Biochemist: A tryptophan sits amid the charged helices of this site on a betaproteobacterial DUF2300 domain-containing protein. What are we comparing our nanobody variants by?

The target: MRGICLFILLLTSNQATASTPCQPLPEIQQRLEQLARGWHSTLALETGYAPPARYTVCQLKSGLPFADHPLKRIYIRGLASENDEITLAHEYLHLAFSHHPRGHYEVFIEAMARRLVGVQ

The starting nanobody: QVQLVESGGGLVQAGGTLKLSCAASGSISSMYEMAWYRQAPGKQRELVASIFQGDIIFYADSVKGRFTISKDNAENTLYLRMNSLKPEDTAVYYCKAKEKIGGDYYSYWGQGTQVTVSS

A model of the two together, with the target as the first chain:
């Protein structure tokens, strides 16, 4: 009895996640830098705080705002509303705590972001 | 608790000028940030201009070169001078103050003043 071996060739791609292109938002970045100077004395009391030496605020055209820790980038749709300010603070805090487990704890990050913006 | 009261809104023809005032019940010299927001019908409330301690100022792109934010610490009043007004500037304009007390941040909002720009 001849056994037929069927070889199914499964192509697995190593999906290198292409980074989202960065269109810089220099005025939003300058406003965030000004806000972060005011946050520093509050955040310096928190375990795990290490402010990023450099980062770039990038335009996000669609989808949810996020931070890219390896590239030190914050992707945001804009800075027009108070909700946008909370979102910007939230993503900054992911970078500012990126060397500590708290940087991945969404409850801590969101609560701190709301505190820094002055909402509850 | 800081109370904010806007005034100076009204009806104006396109190309006109208005000056908005925001009177604060307390000192504005200690405010971390003062700002003007606006909300047009059917839109989200949006930043128009902000001023930080040390007189660092930011404007929305849509108002640059036309609007001027300023404050008078002695009078505890924030201003918005609006020149070259457009129908698209029609909105309720809100004053916002942000105060840092110790390690905490507090935001205060005014009730708003209506600006209507007719074509």
């Amino acid at each position: 009895m001849r056994g037929i071996c069927l070889f199914i060739l499964l192509l697995t791609s190593n999906q290198a996640t292409a980074s989202t292109p960065c269109q810089p938002l220099p005025e939003i970045q300058q406003r965030l830098e000004q806000l972060a100077r005011g946050w520093h004395s509050t955040l310096a009391l928190e375990t795990g705080y290490a402010p990023p030496a450099r980062y770039t605020v990038c335009q996000l055209k669609s989808g949810l705002p996020f931070a890219d820790h390896p590239l030190k980038r914050i992707y945001i749709r804009g800075l027009a509303s108070e909700n946008d300010e909370i979102t910007l603070a939230h993503e900054y805090l992911h970078l500012a705590f990126s060397h500590h487990p708290r940087g991945h704890y969404e409850v801590f990050i969101e609560a701190m972001a709301r505190r820094l913006v002055g909402v509850q | 608790q800081v109370q904010l009261v806007e005034s100076g809104g009204g009806l104006v023809q396109a190309g006109g000028t208005l000056k908005l005032s925001c009177a604060a019940s307390g000192s504005i010299s200690s405010m971390y940030e003062m700002a003007w927001y606006r909300q047009a019908p059917g839109k989200q409330r949006e930043l128009v201009a902000s001023i930080f301690q040390g007189d660092i100022i930011f404007y929305a792109d849509s108002v640059k070169g036309r609007f001027t934010i300023s404050k008078d610490n002695a009078e505890n009043t924030l201003y918005l001078r609006m020149n070259s007004l457009k129908p698209e500037d029609t909105a309720v304009y809100y004053c916002k103050a942000k105060e840092k007390i110790g390690g905490d941040y507090y935001s205060y909002w005014g009730q708003g003043t209506q600006v209507t720009v007719s074509s």

Structural biologist: Each effect comes from a modelled interface, so structures and outcomes alike are computed, not measured. Numbering runs sequentially along each chain. Every swap is in the nanobody, and each variant is compared with the baseline, the best design so far.

Biochemist: What do F58Y, K98A and Y105F do together?

Structural biologist: They give a large predicted loss, with no reliable placement on the target. In the baseline, CDR2's Phe58 rests on target Gln30 and Arg31. In CDR3, Lys98 pairs with target Glu85, and Tyr105 lies against that tryptophan, Trp39. Alanine cannot form a salt bridge, but no swap is isolated.

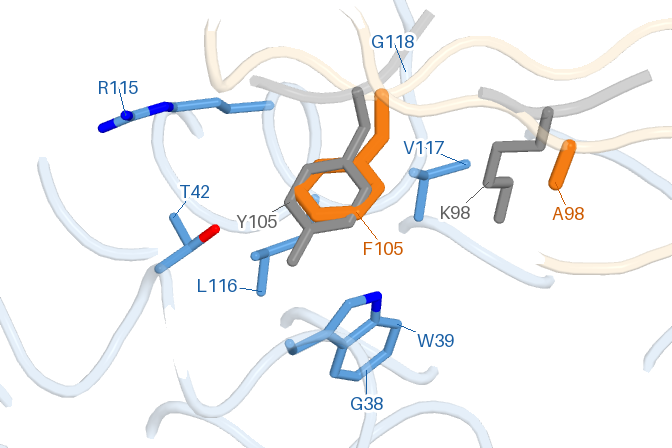
Y105F and K98A near target Trp39, Thr42 and Val117, with old side chains gray, new ones orange and target residues blue. Dashes in these pictures mark polar contacts in a single prediction; the description keeps to bonds found in a majority of the models.

Biochemist: And F52P, F58D and Y105A?

Structural biologist: Another large predicted loss, and no dependable pose. Three aromatic rings go at once, including CDR2's Phe52, which covers target Arg31, Gln34 and Leu35. Losing so much packing is a plausible cause.

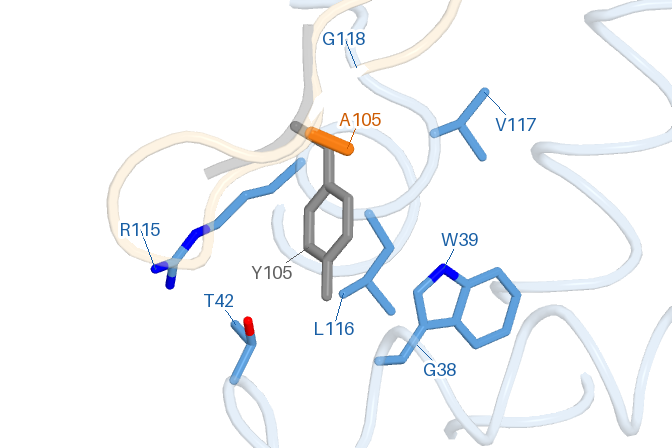
Y105A laid onto the baseline's pose, near target Trp39, Thr42 and Leu116.

Biochemist: What about G54D alone?

Structural biologist: The predicted loss is large, and the nanobody's placement becomes uncertain. Gly54 in CDR2 has no steady partner to lose, so the contacts don't explain it.

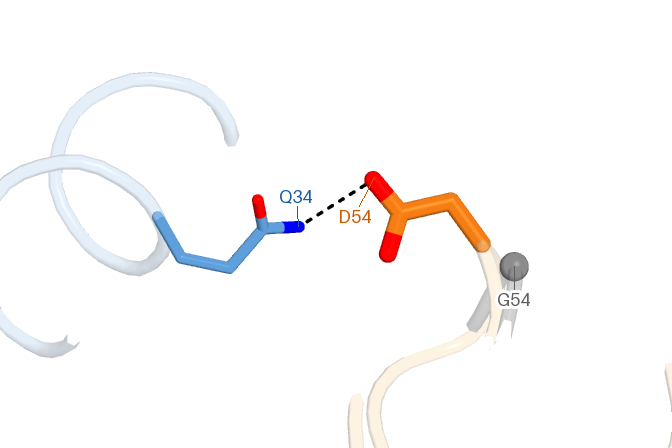
G54D near target Gln34.

Biochemist: And Y105F alone?

Structural biologist: That brings a large predicted gain and becomes the baseline. Tyrosine hydrogen-bonds to target Thr42 and the Gly38 backbone. Phenylalanine gives up those bonds and the Thr42 packing but stays against Trp39 and Leu116. I infer that this hydrophobic patch suits a ring without a hydroxyl, which is costly to strip of water.

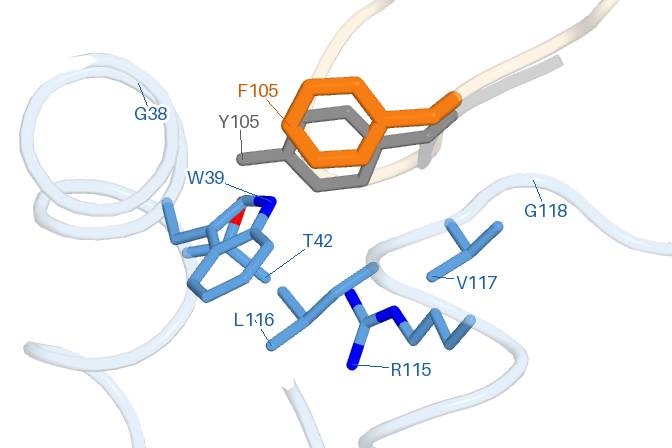
Y105F beside target Gly38, Trp39, Thr42 and Leu116.

Biochemist: How does I56S fare?

Structural biologist: It is a predicted loss. CDR2's Ile56 only grazes target Gln34, whereas serine hydrogen-bonds to it. Nanobody Ser50 also gains a bond to target Arg31, but Phe58 slips off target Gln30 and Gln34. The new bonds may not repay that packing.

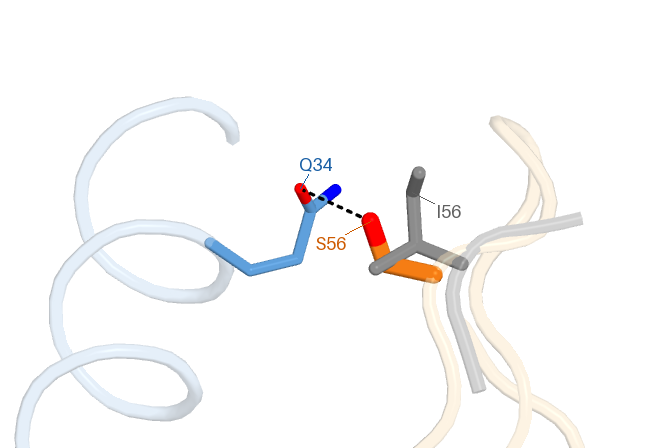
I56S beside target Gln34.

Biochemist: Suppose Y32F, G54D and I56S come together.

Structural biologist: The result is a predicted gain, and all three join Y105F in the baseline. In CDR1, Phe32 stays against target Leu35 and Gly38 without tyrosine's hydrogen bonds to the backbone. Asp54 forms a salt bridge with target Arg37, while Ser56 brushes Gln34 and Arg37. Nanobody Phe58 trades target Gln30 and Gln34 for Glu27, and Ser50 bonds to target Arg31. G54D and I56S each lost alone on earlier baselines, so context seems to matter, and no single swap earns the credit.

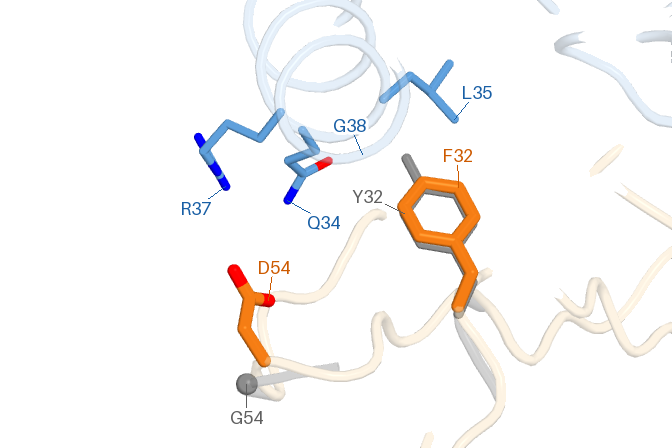
Y32F and G54D near target Gln34, Leu35, Arg37 and Gly38.

Biochemist: What comes of D54P, Y106V and S107H?

Structural biologist: A large predicted loss, without a trustworthy pose. Proline cannot pair with target Arg37, and it restricts the loop backbone. CDR3's Tyr106 and Ser107 only skim the target around Gly118, though their replacements could also contribute.

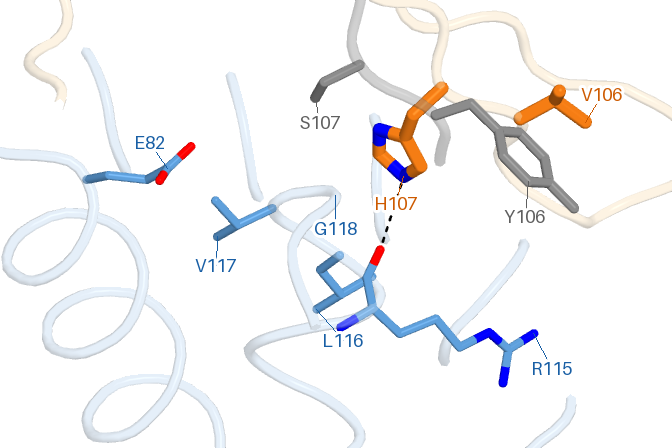
S107H and Y106V near target Glu82, Val117 and Gly118.

Biochemist: And D54Y by itself?

Structural biologist: Here too the predicted loss is large. The salt bridge to target Arg37 disappears, and tyrosine finds no lasting partner. In this baseline, the negative charge appears valuable.

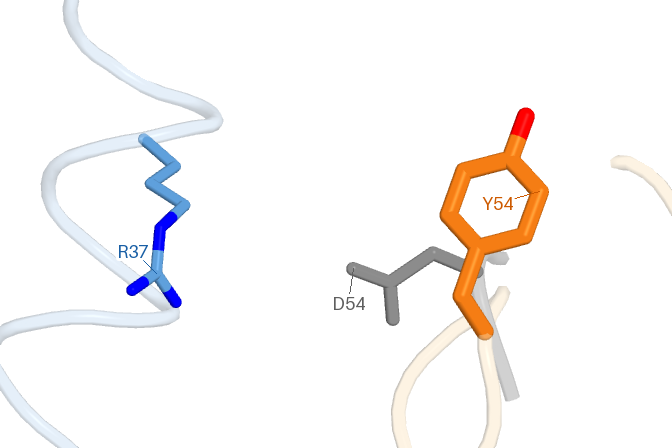
D54Y near target Arg37.

Biochemist: How about S56G, I57K and F58L in CDR2?

Structural biologist: Together they cause a large predicted loss. Gly56 only brushes target Gln34, Lys57 lacks the backbone hydrogen bond that Ile57 makes to it, and Leu58 keeps target Arg31 but loses Glu27. Nanobody Ser50 also lets go of Arg31. The loop seems to loosen from the helix.

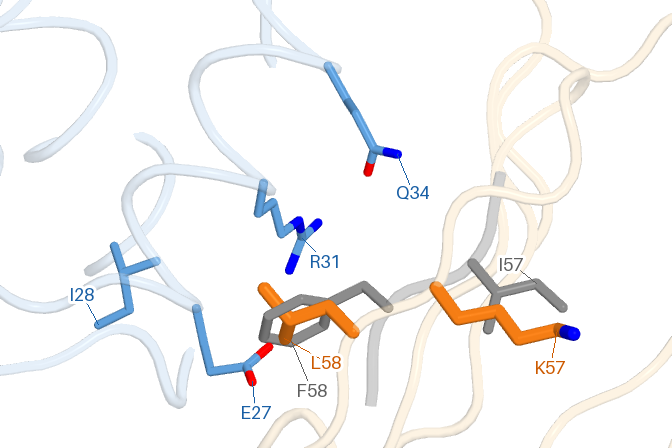
F58L and I57K near target Glu27, Arg31 and Gln34.

Biochemist: What does K98Q do?

Structural biologist: It produces a large predicted loss. Glutamine replaces the salt bridge to target Glu85 with hydrogen bonds to the target backbone at Leu116 and Val117. Nanobody Tyr37 picks up Glu85, but neutral bonds apparently cannot substitute for the positive charge.

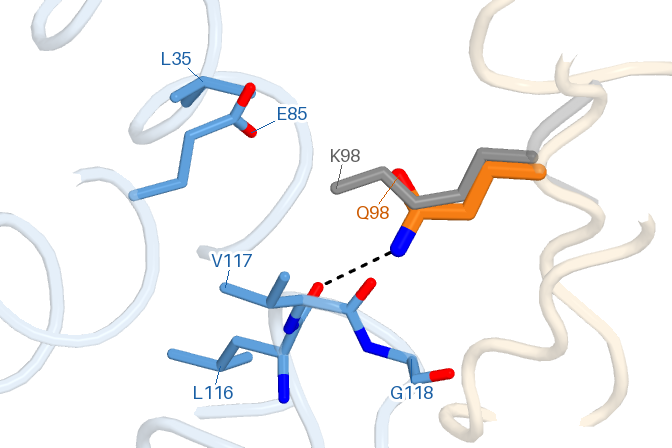
K98Q near target Glu85, Leu116 and Val117.

Biochemist: And F52V?

Structural biologist: A predicted loss follows. Phenylalanine lies against target Gln34 and Leu35, which valine hardly reaches, and framework Leu47 loses its packing on target Arg31. Being hydrophobic is probably not enough here without the ring's reach.

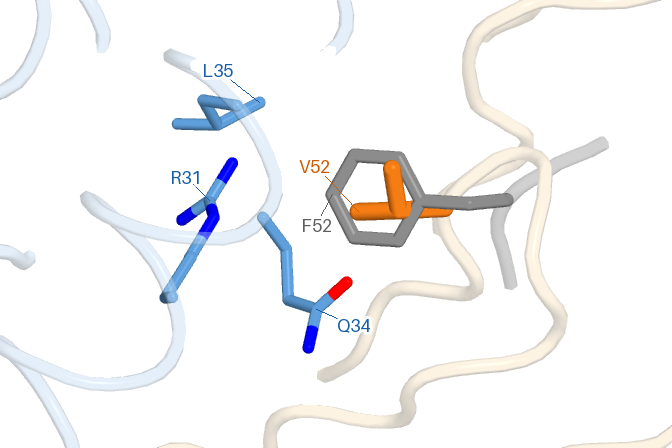
F52V beside target Arg31, Gln34 and Leu35.

Biochemist: What about K98Y, D104Y and S107G in CDR3?

Structural biologist: The set shows a large predicted loss. Tyr98 hydrogen-bonds to target Trp39 and the Leu116 backbone but abandons the Glu85 salt bridge. Tyr104 merely rests on target Arg115, where aspartate pairs with it, and Gly107 makes no steady contact. Nanobody Lys96 also loses target Glu82. The missing charge pairs are a likely cause.

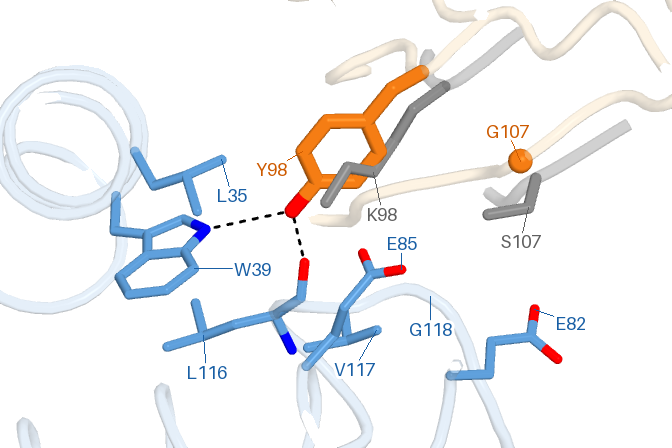
K98Y and S107G near target Trp39, Glu82, Glu85 and Val117.

Biochemist: And I57L, G103F and S107D?

Structural biologist: No convincing pose emerges, and the predicted loss is large. Gly103 in CDR3 brings its backbone close enough to hydrogen-bond with target Thr42 and Arg115, so a ring may not fit. Asp107 could also repel target Glu82. Neither idea is tested separately, nor is the leucine.

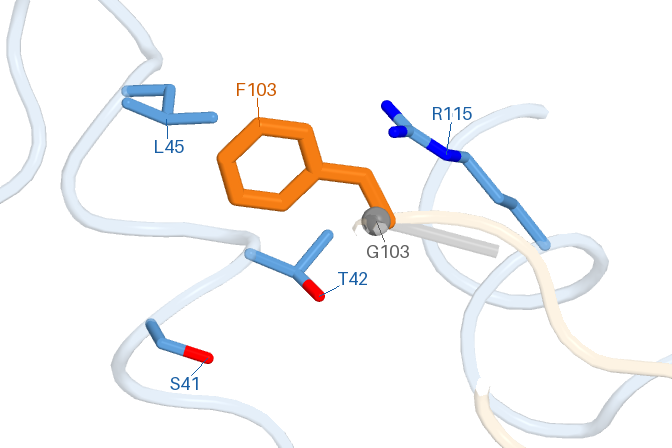
G103F laid onto the baseline's pose, near target Ser41, Thr42 and Arg115.

Biochemist: How do F32W, S50R and S56I fare?

Structural biologist: They amount to a large predicted loss, with the placement unresolved. Tryptophan might crowd target Leu35 and Gly38, where Phe32 sits. Arginine puts a positive charge where Ser50 bonds to the positive target Arg31. Restoring Ile56 cannot be judged separately.

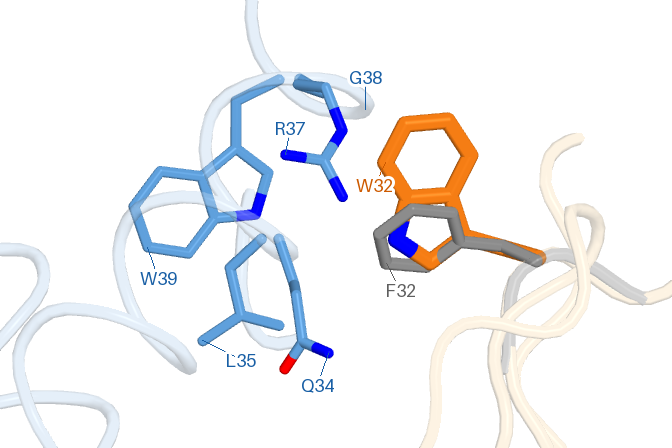
F32W laid onto the baseline's pose, near target Leu35, Gly38 and Trp39.

Biochemist: What of G103A, D104N and F105I?

Structural biologist: Those changes bring a large predicted loss. Ala103 keeps its backbone bond to target Arg115 but loses Thr42. Asn104 reduces the Arg115 salt bridge to a hydrogen bond, and Ile105 touches target Leu116 but not Trp39. Each gives something up, so the cost may be shared.

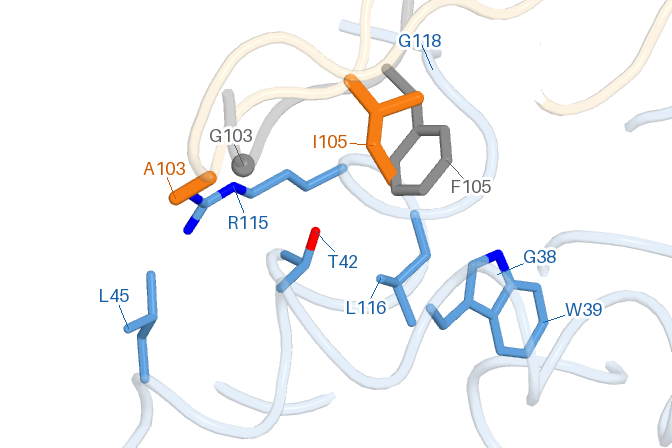
F105I and G103A near target Trp39, Thr42, Arg115 and Leu116.

Biochemist: And F32M, F52Y and F58W?

Structural biologist: The prediction is a large loss. Met32 and Tyr52 both lose target Leu35, while Tyr52 gains a hydrogen bond to target Arg31 and Trp58 one to the Glu27 backbone. Uncovering the leucine may outweigh those bonds.

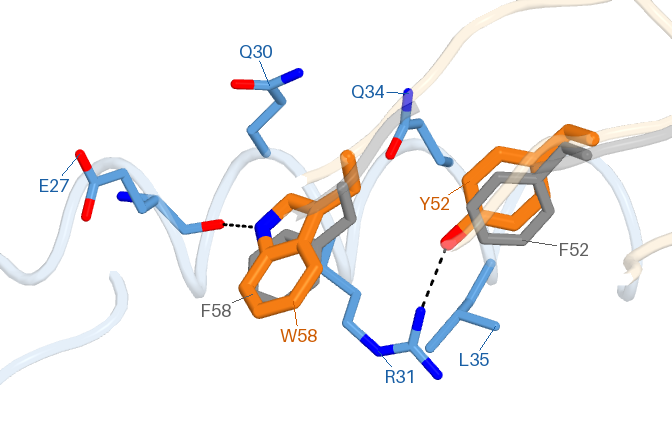
F58W and F52Y near target Glu27, Arg31, Gln34 and Leu35.

Biochemist: Which design comes out best overall?

Structural biologist: The one carrying Y32F, G54D, I56S and Y105F. It shows a large predicted gain over the start, with a confidently modelled interface, though whether it really binds is unknown.

Its sequence: QVQLVESGGGLVQAGGTLKLSCAASGSISSMFEMAWYRQAPGKQRELVASIFQDDSIFYADSVKGRFTISKDNAENTLYLRMNSLKPEDTAVYYCKAKEKIGGDFYSYWGQGTQVTVSS

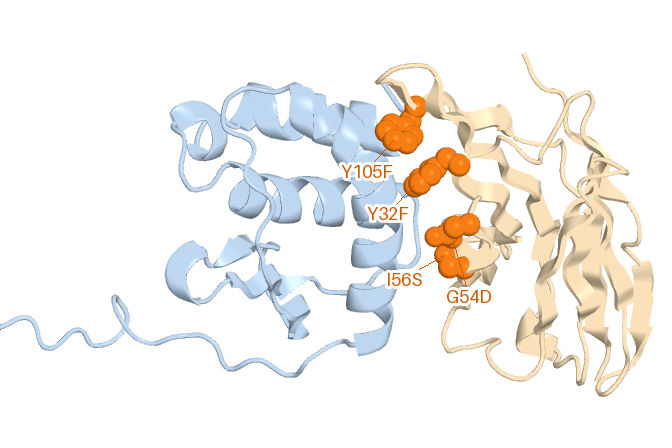
The whole final complex, with the target pale blue, the nanobody pale orange and side chains that differ from the start as orange spheres.

Biochemist: So what does this target want from a binder?

Structural biologist: The predictions favor aromatic packing flanked by matched charges. Nanobody Phe105 covers target Trp39 and Leu116, Phe32 and Phe52 cover Leu35, and Phe58 lies on Glu27 and Arg31. Around them, nanobody Lys98 pairs with target Glu85, Asp54 with Arg37 and Asp104 with Arg115. Single swaps support the choices at 52, 54, 98 and 105, although Asp54 depends on context. The others rest on combined swaps, as does keeping Gly103 small. The nanobody's salt bridges from Glu33 to target Arg31, Lys64 to Glu27 and Lys96 to Glu82 are never varied directly.

The predictions argue against shrinking those rings, restoring the hydroxyl at 105, or trading salt bridges and hydrophobic packing for extra neutral hydrogen bonds.